Interviewer: The target is an FeS cluster biogenesis domain-containing protein from Bacillales: MMITDEAKNYIQSILEEQQTENLRLYAVAGCCGPQIGLSLDAPEQTDELIDVNGIRVAVAPDAKEMAEELALDFDTQGEQGGLVMIGAPTGC

The starting design is an antibody Fv: VH: QVQLQQSGPRLVRPSQTLSLTCAISGDSRSILNIEYSWIRQSPSRGLEWLGRTYLYINKDNDYAVSVKSRITVNPDTSRNQFTLQLNSVTPEDTALYYCARASQGITALSIWGQGTLVTVSS VL: QSALTQPASVSGSPGQSITISCTGTSSDIGYLNFVSWYQQHPDKAPKVLLYEVSKRPSGVSSRFSGSKSGNTASLTISGLQAEDQADYHCSSYASNGLLVFGGGTKLTVL

The two are predicted to dock like this:
């Protein structure tokens, strides 16, 4: 899993605003198979806790394989800018 | 609990733009990549999904083919809301409009706004 | 013009079981298992009854069950009650990622 410096800056601002300490990755059903869910929920007991570029990340067991190839970046070229997930299965 | 509160004008003239706002309150930021949708309902056509956006990640919107040429959904992350714009309306766009989203672990639209009846008439 | 076909109406007596069908194509109902059912009482927003064909959200009665075979999904209501009188809508995510709804079914409890 990778987090770029631009994504880190954005994530840190959200964590500070919401007064939370970690990202959480979990699997969700998507239109074309499993996808990564991204939340600010506290870690669950079965989660693997990792540090990625200074960001604490809780990885649920069902998201572990997808998280290994996931990159989080920040795109400034969109209408309002935002966090982008790269390398995760999108299906469609 | 997450709540969706709709606002916007209830009467729009033909050829004008229909604009509605959906404001999100509660613990709405606990799920960053959840989709937010607009749906409309009429007696003759039932429920019709119009499109989706994402507020907290940069991901492309999707729109129903029937309205794709006229619709824009705008996320506004700073105000924790999103808007519907439907251009060049006709009386056939008269409907009850809803905003809705999914919940964590539920791949369906589980949280709905109160609905806004929009009449397109001269 | 609904992408998914439902009967316009069904009826049943209290205590009976009824089934509502939802027929689509291999590109929606038949693609994956993202079929949902909504109950809608008059002047209310739709409420999720089932998602992913047969899964019930917390608080939904086990009298509601769902199944799918090929391009047809089914909602079954057992032990029919007066408060079950409502409109029922099916939906599916399609292979292009778009969400589609059925035309709706009015259930009358006699």
């Amino acid at each position: 899993m990778m987090i770029t410096d631009e994504a880190k800056n954005y994530i840190q601002s959200i964590l500070e605003e919401q007064q939370t300490e970690n990202l959480r990755l979990y699997a969700v059903a998507g239109c074309c198979g499993p996808q990564i869910g991204l939340s600010l929920d506290a870690p669950e007991q079965t989660d693997e806790l990792i540090d990625v570029n200074g960001i604490r990340v809780a990885v649920a067991p069902d998201a572990k394989e997808m998280a290994e190839e996931l990159a989080l970046d920040f795109d400034t070229q969109g209408e309002q800018g935002g966090l982008v997930m790269i390398g995760a299965p999108t299906g469609c | 609990q997450v709540q969706l509160q709709q606002s916007g004008p209830r009467l729009v003239r033909p050829s004008q733009t229909l604009s509605l706002t959906c404001a999100i309150s509660g613990d709405s930021r606990s799920i960053l990549n959840i989709e937010y949708s607009w749906i409309r309902q009429s007696p003759s056509r039932g429920l019709e999904w119009l499109g989706r956006t994402y507020l907290y990640i940069n991901k492309d919107n999707d729109y129903a083919v029937s309205v794709k040429s006229r619709i824009t959904v705008n996320p506004d992350t700073s105000r924790n809301q999103f808007t519907l714009q439907l251009n060049s309306v006709t009386p056939e766009d008269t409907a009850l409009y809803y905003c809705a989203r999914a919940s964590q672990g539920i791949t369906a639209l589980s949280i709905w706004g109160q609905g806004t009846l929009v009449t397109v008439s001269s | 013009q609904s992408a998914l076909t439902q009967p316009a109406s069904v009826s049943g007596s209290p205590g009976q079981s009824i089934t509502i069908s939802c027929t689509g194509t291999s590109s929606d109902i038949g693609y994956l298992n993202f079929v949902s059912w909504y109950q809608q009482h008059p002047d209310k927003a739709p409420k999720v009854l089932l998602y992913e064909v047969s899964k019930r959200p917390s608080g939904v009665s086990s009298r509601f069950s769902g199944s799918k075979s090929g391009n047809t999904a089914s909602l079954t209501i057992s032990g029919l009650q007066a408060e079950d009188q409502a409109d029922y809508h099916c939906s599916s995510y399609a292979s292009n990622g778009l969400l589609v709804f059925g035309g709706g079914t009015k259930l009358t409890v006699l």

How does it sit on the target?

Designer: All structures and binding effects here come from prediction rather than measurement. Numbering runs sequentially along each chain.

In CDR-H1, heavy-chain Ser30 and Leu32 form backbone hydrogen bonds with target Leu40 and Leu38, while heavy-chain Asn33 bonds to the backbone of target Ile36 and Leu38. In CDR-H2, heavy-chain Ile57 and Asn58 lie along the strand around target Leu83. CDR-H3 meets target Tyr26 and Ala29, and CDR-L1 covers target Ala29 through Cys32. Each trial is compared with the parent, the best design so far.

Interviewer: Are heavy-chain Leu32 to Tyr, Tyr56 to Thr and Gln104 to Pro together beneficial, detrimental or neutral?

Designer: Detrimental, by prediction. In the parent, heavy-chain Leu32 rests against target Leu38 and Leu40, and heavy-chain Gln104 against target Tyr26. The variant cannot be placed reliably. A hydroxyl among those leucines or a proline constraining CDR-H3 might be responsible.

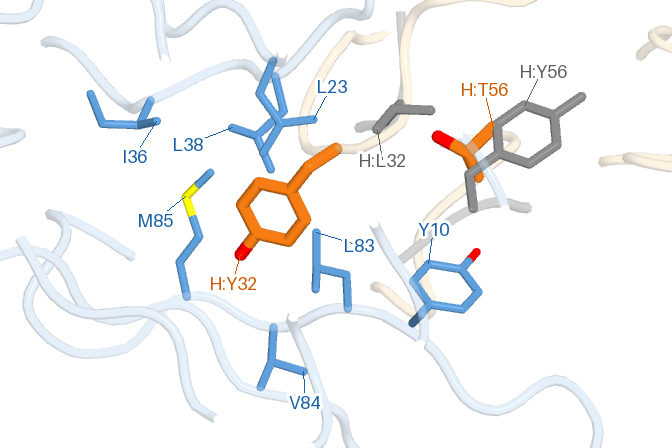
Heavy-chain Leu32 to Tyr and Tyr56 to Thr, old side chains gray and new orange, with target Tyr10, Leu38 and Leu83 in blue. The close-ups each come from a single predicted structure, whose polar contacts are dashed; the text goes by what most predictions agree on, which may be fewer bonds.

Interviewer: With heavy-chain Leu32 to Ile and Asn33 to Gln, plus light-chain Gly97 to Ser, does it bind less well than the parent?

Designer: Yes, less well in the model, with no dependable pose. Glutamine may be too long to reproduce asparagine's bonds to the target backbone. Light-chain Gly97, in CDR-L3, only grazes the target beforehand.

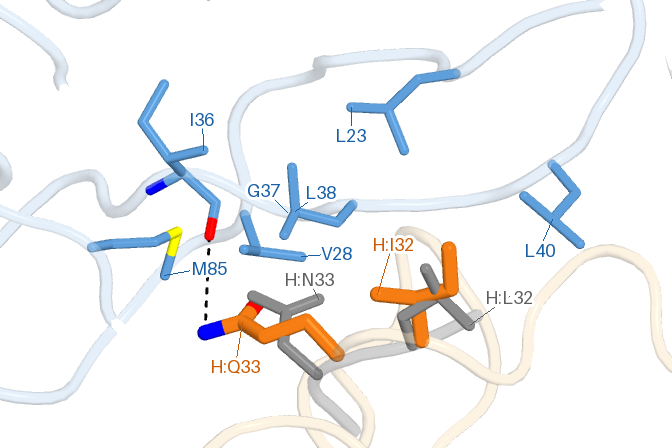
Heavy-chain Asn33 to Gln and Leu32 to Ile, with target Ile36, Gly37 and Leu38.

Interviewer: Is complex formation favoured or disfavoured by heavy-chain Leu32 to Val and Thr107 to Ile, with light-chain Ser95 to Ile?

Designer: Disfavoured, as computed. The new contacts are uncertain, but the shorter valine may fall short of target Leu38 and Leu40. Replacing heavy-chain Thr107, which touches target Ala29, could also matter.

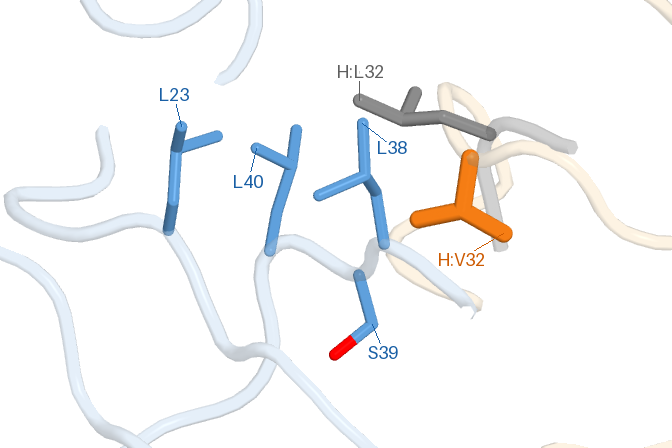
Heavy-chain Leu32 to Val, with target Leu23, Leu38 and Leu40.

Interviewer: Do heavy-chain Leu32 to Trp and Ile57 to Leu, with light-chain Leu32 to Phe, lose or gain affinity?

Designer: The variant loses predicted affinity and has no clear placement. The old residues touch target Leu38 and Leu40, Leu83, and Cys32, respectively. All three stay hydrophobic, so shape may be the difficulty, perhaps tryptophan's bulk.

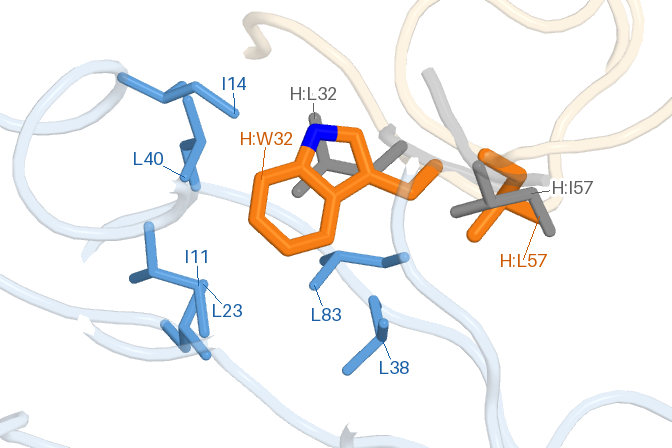
Heavy-chain Leu32 to Trp and Ile57 to Leu, with target Ile14, Leu38 and Leu83.

Interviewer: What is the impact on binding strength of heavy-chain Ile57 to Phe, Ser103 to Ile and Thr107 to Glu, with light-chain Leu32 to Gly?

Designer: Predicted strength is essentially unaffected, so the parent stays. Phenylalanine keeps target Leu83 and adds Leu38 and Met85. However, heavy-chain Glu107 and light-chain Gly32 lose their predecessors' contacts, and heavy-chain Arg29 loses its salt bridge to target Glu17. Gains and losses may cancel.

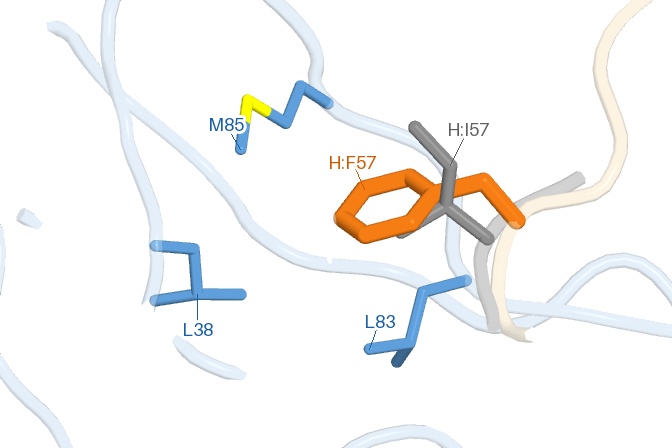
Heavy-chain Ile57 to Phe, with target Leu38, Leu83 and Met85.

Interviewer: What happens with heavy-chain Leu32 to Phe and Asn58 to Arg, plus light-chain Ser95 to Arg?

Designer: Binding is expected to deteriorate, and no trustworthy complex emerges. Heavy-chain Asn58 bonds to target Asp75 and fits against Gly82 and Val84. Arginine may be too long there despite its complementary charge, though the three substitutions cannot be separated.

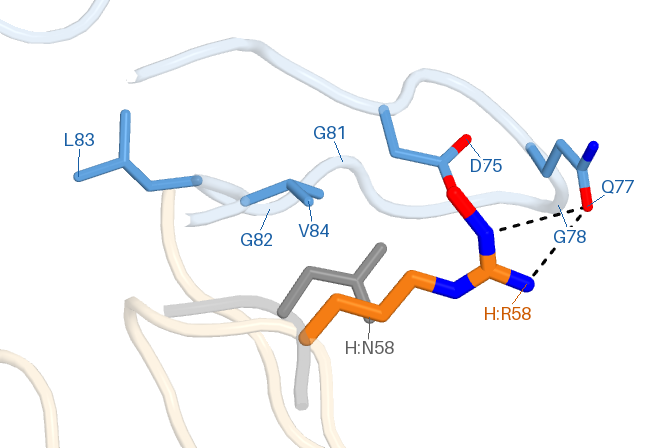
Heavy-chain Asn58 to Arg, with target Asp75, Gly82 and Val84.

Interviewer: How would you label heavy-chain Ser30 to Val, Leu32 to Phe, Ile57 to Leu and Gly105 to Asn: beneficial, detrimental or neutral?

Designer: Beneficial in the prediction, and this becomes the parent. Heavy-chain Val30 and Phe32 keep their backbone bonds. The valine adds packing against target Ile14, Gln18 and Leu40, while the ring adds target Ile14, Leu23, Ser39 and Leu83. Heavy-chain Leu57 gains target Met85, and heavy-chain Asn105 makes no lasting contact.

Fuller hydrophobic packing plausibly outweighs losing the salt bridge to target Glu17. The same phenylalanine appears in the previous trial, suggesting that its companions matter.

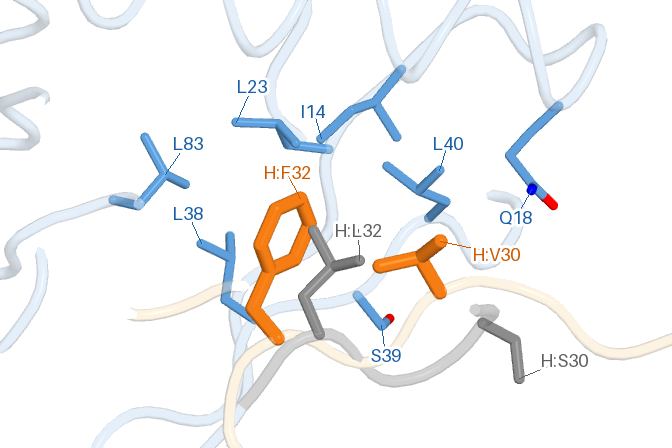
Heavy-chain Leu32 to Phe and Ser30 to Val, with target Ile14, Leu23, Leu38 and Leu40.

Interviewer: With heavy-chain Asn33 to Gly and Tyr56 to Phe, plus light-chain Phe34 to Asp, does it bind less well?

Designer: Yes, less well, as modelled. Glycine gives up the contact with target Gly37 and the bond to Leu38, while aspartate abandons target Ala29, Gly30 and Cys31. Heavy-chain Phe56 preserves tyrosine's contacts with target Ile14 and Leu83, making the other two likelier causes.

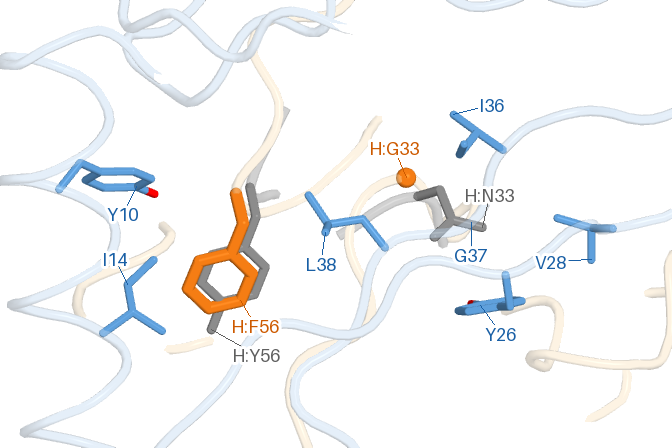
Heavy-chain Tyr56 to Phe and Asn33 to Gly, with target Ile14, Gly37 and Leu38.

Interviewer: Do heavy-chain Arg29 to Lys, Phe32 to Pro and Asn33 to Phe favour or disfavour the complex?

Designer: They strongly disfavour it in the prediction, leaving no reliable pose. Proline lacks the backbone NH used in strand pairing, and phenylalanine lacks asparagine's amide, so both hydrogen bonds to target Leu38 may be at risk.

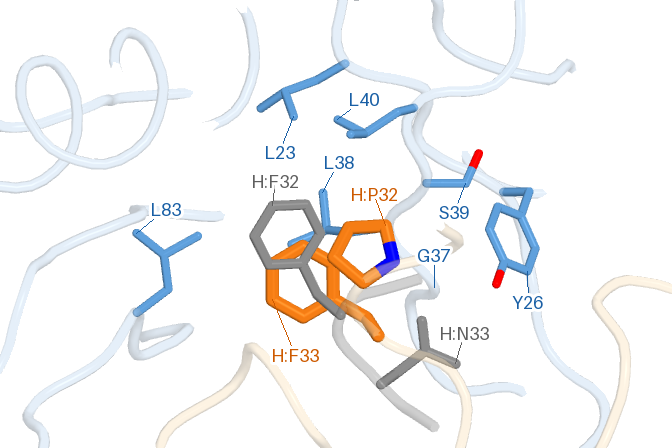
Heavy-chain Phe32 to Pro and Asn33 to Phe, with target Gly37, Leu38 and Leu40.

Interviewer: Is affinity lost or gained with heavy-chain Asn58 to Thr and Gln104 to Met, plus light-chain Phe34 to His?

Designer: Much predicted affinity is lost, and the new contacts are unresolved. In the parent, heavy-chain Asn58 bonds to the backbone of target Asp75 and Gln77, and heavy-chain Gln104 to target Tyr26 and Asp41. Those bonds may suffer, and the more polar histidine may cover target Cys31 less well.

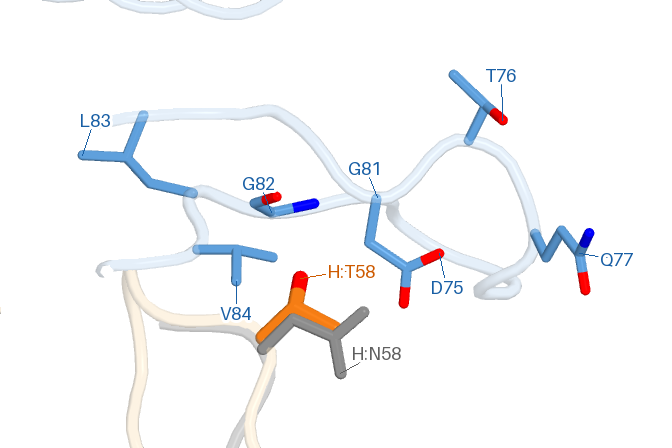
Heavy-chain Asn58 to Thr, with target Asp75, Gln77 and Val84.

Interviewer: How is binding strength affected by heavy-chain Val30 to Ala, Phe32 to Arg and Asn58 to Met, with light-chain Leu32 to Phe?

Designer: Computed strength decreases sharply, without a credible pose. Arginine would bring a charge among target Leu23, Leu38 and Leu83, and alanine offers less surface to target Leu40. Either could hurt, so methionine's own effect is unknown.

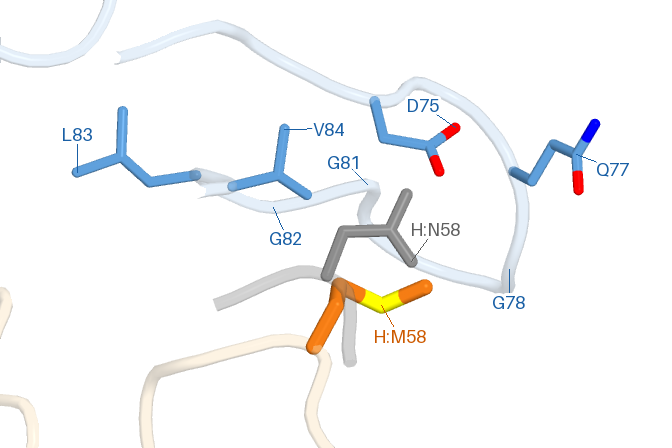
Heavy-chain Asn58 to Met, with target Asp75, Gly82 and Val84.

Interviewer: What happens to binding with heavy-chain Ile34 to Asp, Lys59 to Gly and Gln104 to Phe?

Designer: It is expected to improve greatly, and all three carry forward. Heavy-chain Phe104 trades glutamine's hydrogen bonds for packing across target Tyr26, Val28, Gln35, Ile36 and Gly37. Glycine leaves a strand's face open, which may suit a flat ring.

The pose also shifts, and CDR-H2 gains backbone bonds to target Gln80. Heavy-chain Asp34 and Gly59 make little or no contact but could assist that shift, so the ring cannot take sole credit.

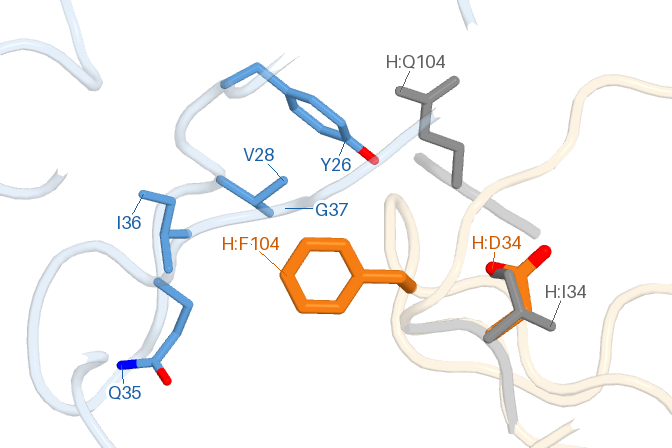
Heavy-chain Gln104 to Phe and Ile34 to Asp, the old binder laid onto the new pose, with target Tyr26, Val28 and Gly37.

Interviewer: With heavy-chain Leu57 to Tyr and light-chain Ser95 to Trp, does it bind less well?

Designer: Yes, far less well by prediction, and its placement is uncertain. The leucine rests on target Leu83, while the serine merely brushes target Cys92. Either large ring could crowd the interface, although phenylalanine fits at heavy-chain position 57 in an earlier variant.

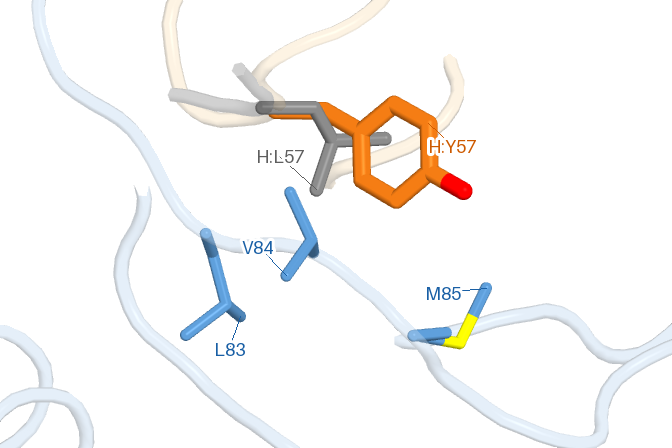
Heavy-chain Leu57 to Tyr, with target Leu83, Val84 and Met85.

Interviewer: Is the complex favoured or disfavoured by heavy-chain Arg29 to Lys and Thr53 to Tyr?

Designer: Disfavoured, in the model. Lysine still touches target Asp41 but lacks arginine's salt bridge, suggesting that geometry matters alongside charge. In CDR-H2, tyrosine drops threonine's bond to target Gln80, and backbone bonds to target Glu79 and Gln80 also disappear.

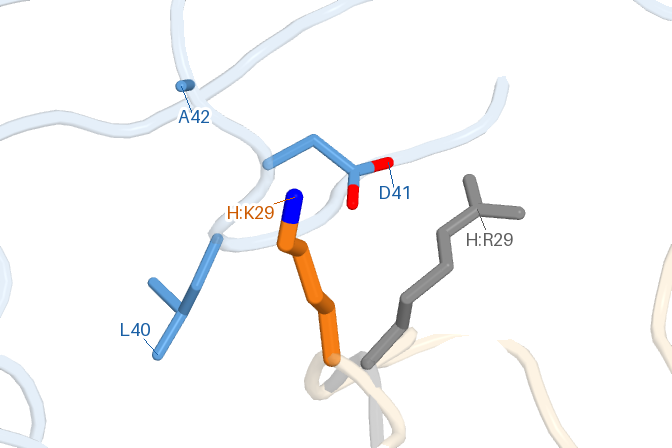
Heavy-chain Arg29 to Lys, with target Leu40, Asp41 and Ala42.

Interviewer: Do heavy-chain Thr53 to Ser and Gly59 to Glu lose or gain affinity?

Designer: Neither; predicted affinity is about level, and the parent stays. Heavy-chain positions 53, 54 and 57 lose bonds to target Gln80, while heavy-chain Thr77 gains one. The particular bonds to this target loop seem dispensable.

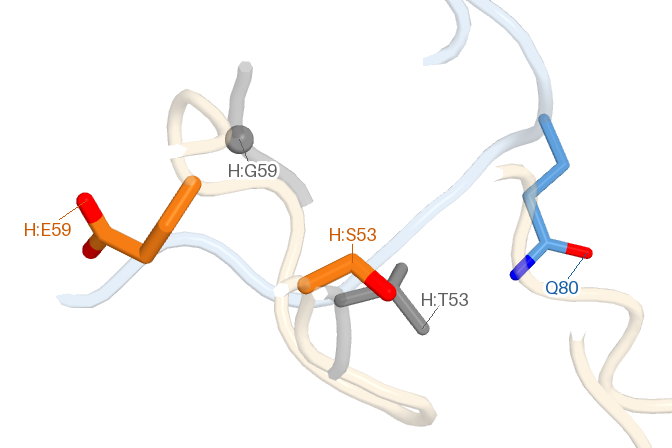
Heavy-chain Thr53 to Ser and Gly59 to Glu, with target Gln80.

Interviewer: Are heavy-chain Tyr36 to Trp and Asn58 to Val beneficial, detrimental or neutral?

Designer: Beneficial, as computed, and both enter the parent. Valine gives up asparagine's side-chain bonds but keeps the backbone bond to target Leu83 and the packing against Asp75, Gly82 and Val84. Neither residue at heavy-chain position 36 steadily touches the target. The contacts do not explain the gain; valine's preference for strands or tryptophan's packing within the antibody might.

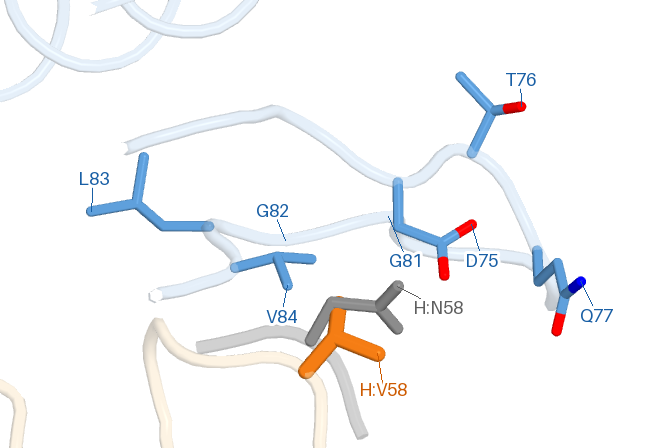
Heavy-chain Asn58 to Val, with target Asp75, Leu83 and Val84.

Interviewer: What is the impact of heavy-chain Ile31 to Asn and Leu57 to Arg, with light-chain Leu32 to Tyr?

Designer: Modelled binding strength decreases greatly. Asparagine gains a bond to target Tyr26 and tyrosine retains target Cys31, but arginine loses target Met85 and puts a charged side chain beside Leu83. That mismatch may contribute, as may CDR-H1 losing its salt bridge to target Asp41 and some packing.

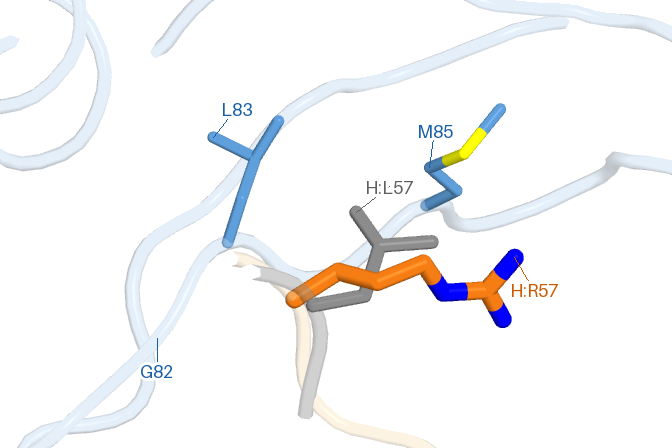
Heavy-chain Leu57 to Arg, with target Gly82, Leu83 and Met85.

Interviewer: What happens with heavy-chain Ile31 to Leu, Phe32 to Gln, Asn33 to Tyr and Asn105 to Tyr?

Designer: Binding is expected to deteriorate severely, and no convincing pose remains. Polar glutamine probably suits the target's leucine cluster poorly. The tyrosines replace compact asparagines bonded to target Ile36, Leu38 and Tyr26, and may not fit.

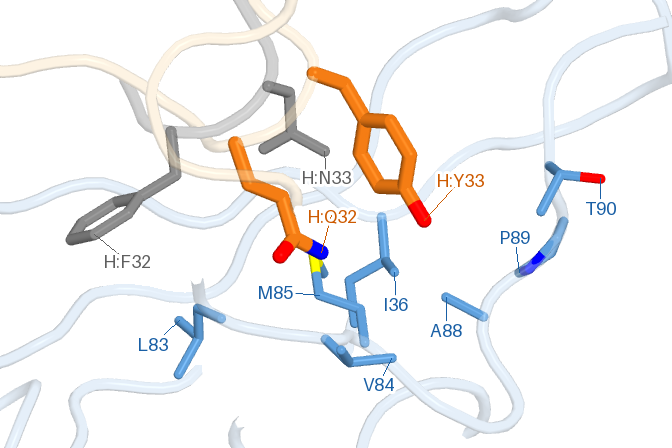
Heavy-chain Phe32 to Gln and Asn33 to Tyr, the variant laid onto the parent's pose, with target Ile36, Leu83 and Met85.

Interviewer: Which design is best overall?

Designer: The one with heavy-chain Val30, Phe32, Asp34, Trp36, Leu57, Val58, Gly59, Phe104 and Asn105, and an unchanged light chain. It is predicted to bind far better than the start, with a confidently modelled interface.

Its sequence is: VH: QVQLQQSGPRLVRPSQTLSLTCAISGDSRVIFNDEWSWIRQSPSRGLEWLGRTYLYLVGDNDYAVSVKSRITVNPDTSRNQFTLQLNSVTPEDTALYYCARASFNITALSIWGQGTLVTVSS VL: QSALTQPASVSGSPGQSITISCTGTSSDIGYLNFVSWYQQHPDKAPKVLLYEVSKRPSGVSSRFSGSKSGNTASLTISGLQAEDQADYHCSSYASNGLLVFGGGTKLTVL

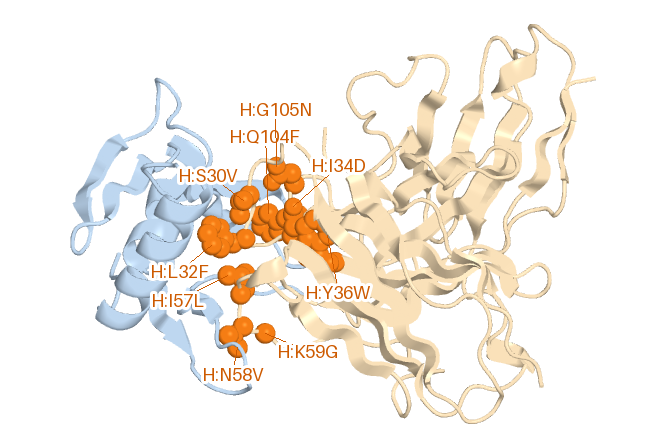
The whole final complex, target pale blue and binder pale orange, with side chains that differ from the start as orange spheres.

Interviewer: What does this target want from a binder?

Designer: The predictions favour backbone pairing surrounded by hydrophobic packing. Heavy-chain Val30 and Phe32 pair with target Leu40 and Leu38, with the ring settled among the target's leucines. Heavy-chain Tyr56 and Val58 pair with target Leu83, and nonpolar heavy-chain Leu57 covers target Leu83 and Met85.

They also favour an aromatic ring at heavy-chain position 104 over target Tyr26 and Gly37, a short amide at heavy-chain position 33, heavy-chain Arg29 beside target Asp41, and nonpolar light-chain Leu32 and Phe34 around target Cys31.

They argue against proline, polarity or charge at heavy-chain position 32, arginine at heavy-chain positions 57 and 58, and replacing heavy-chain Asn33 or light-chain Phe34. Because the substitutions come in groups, each individual preference remains an inference.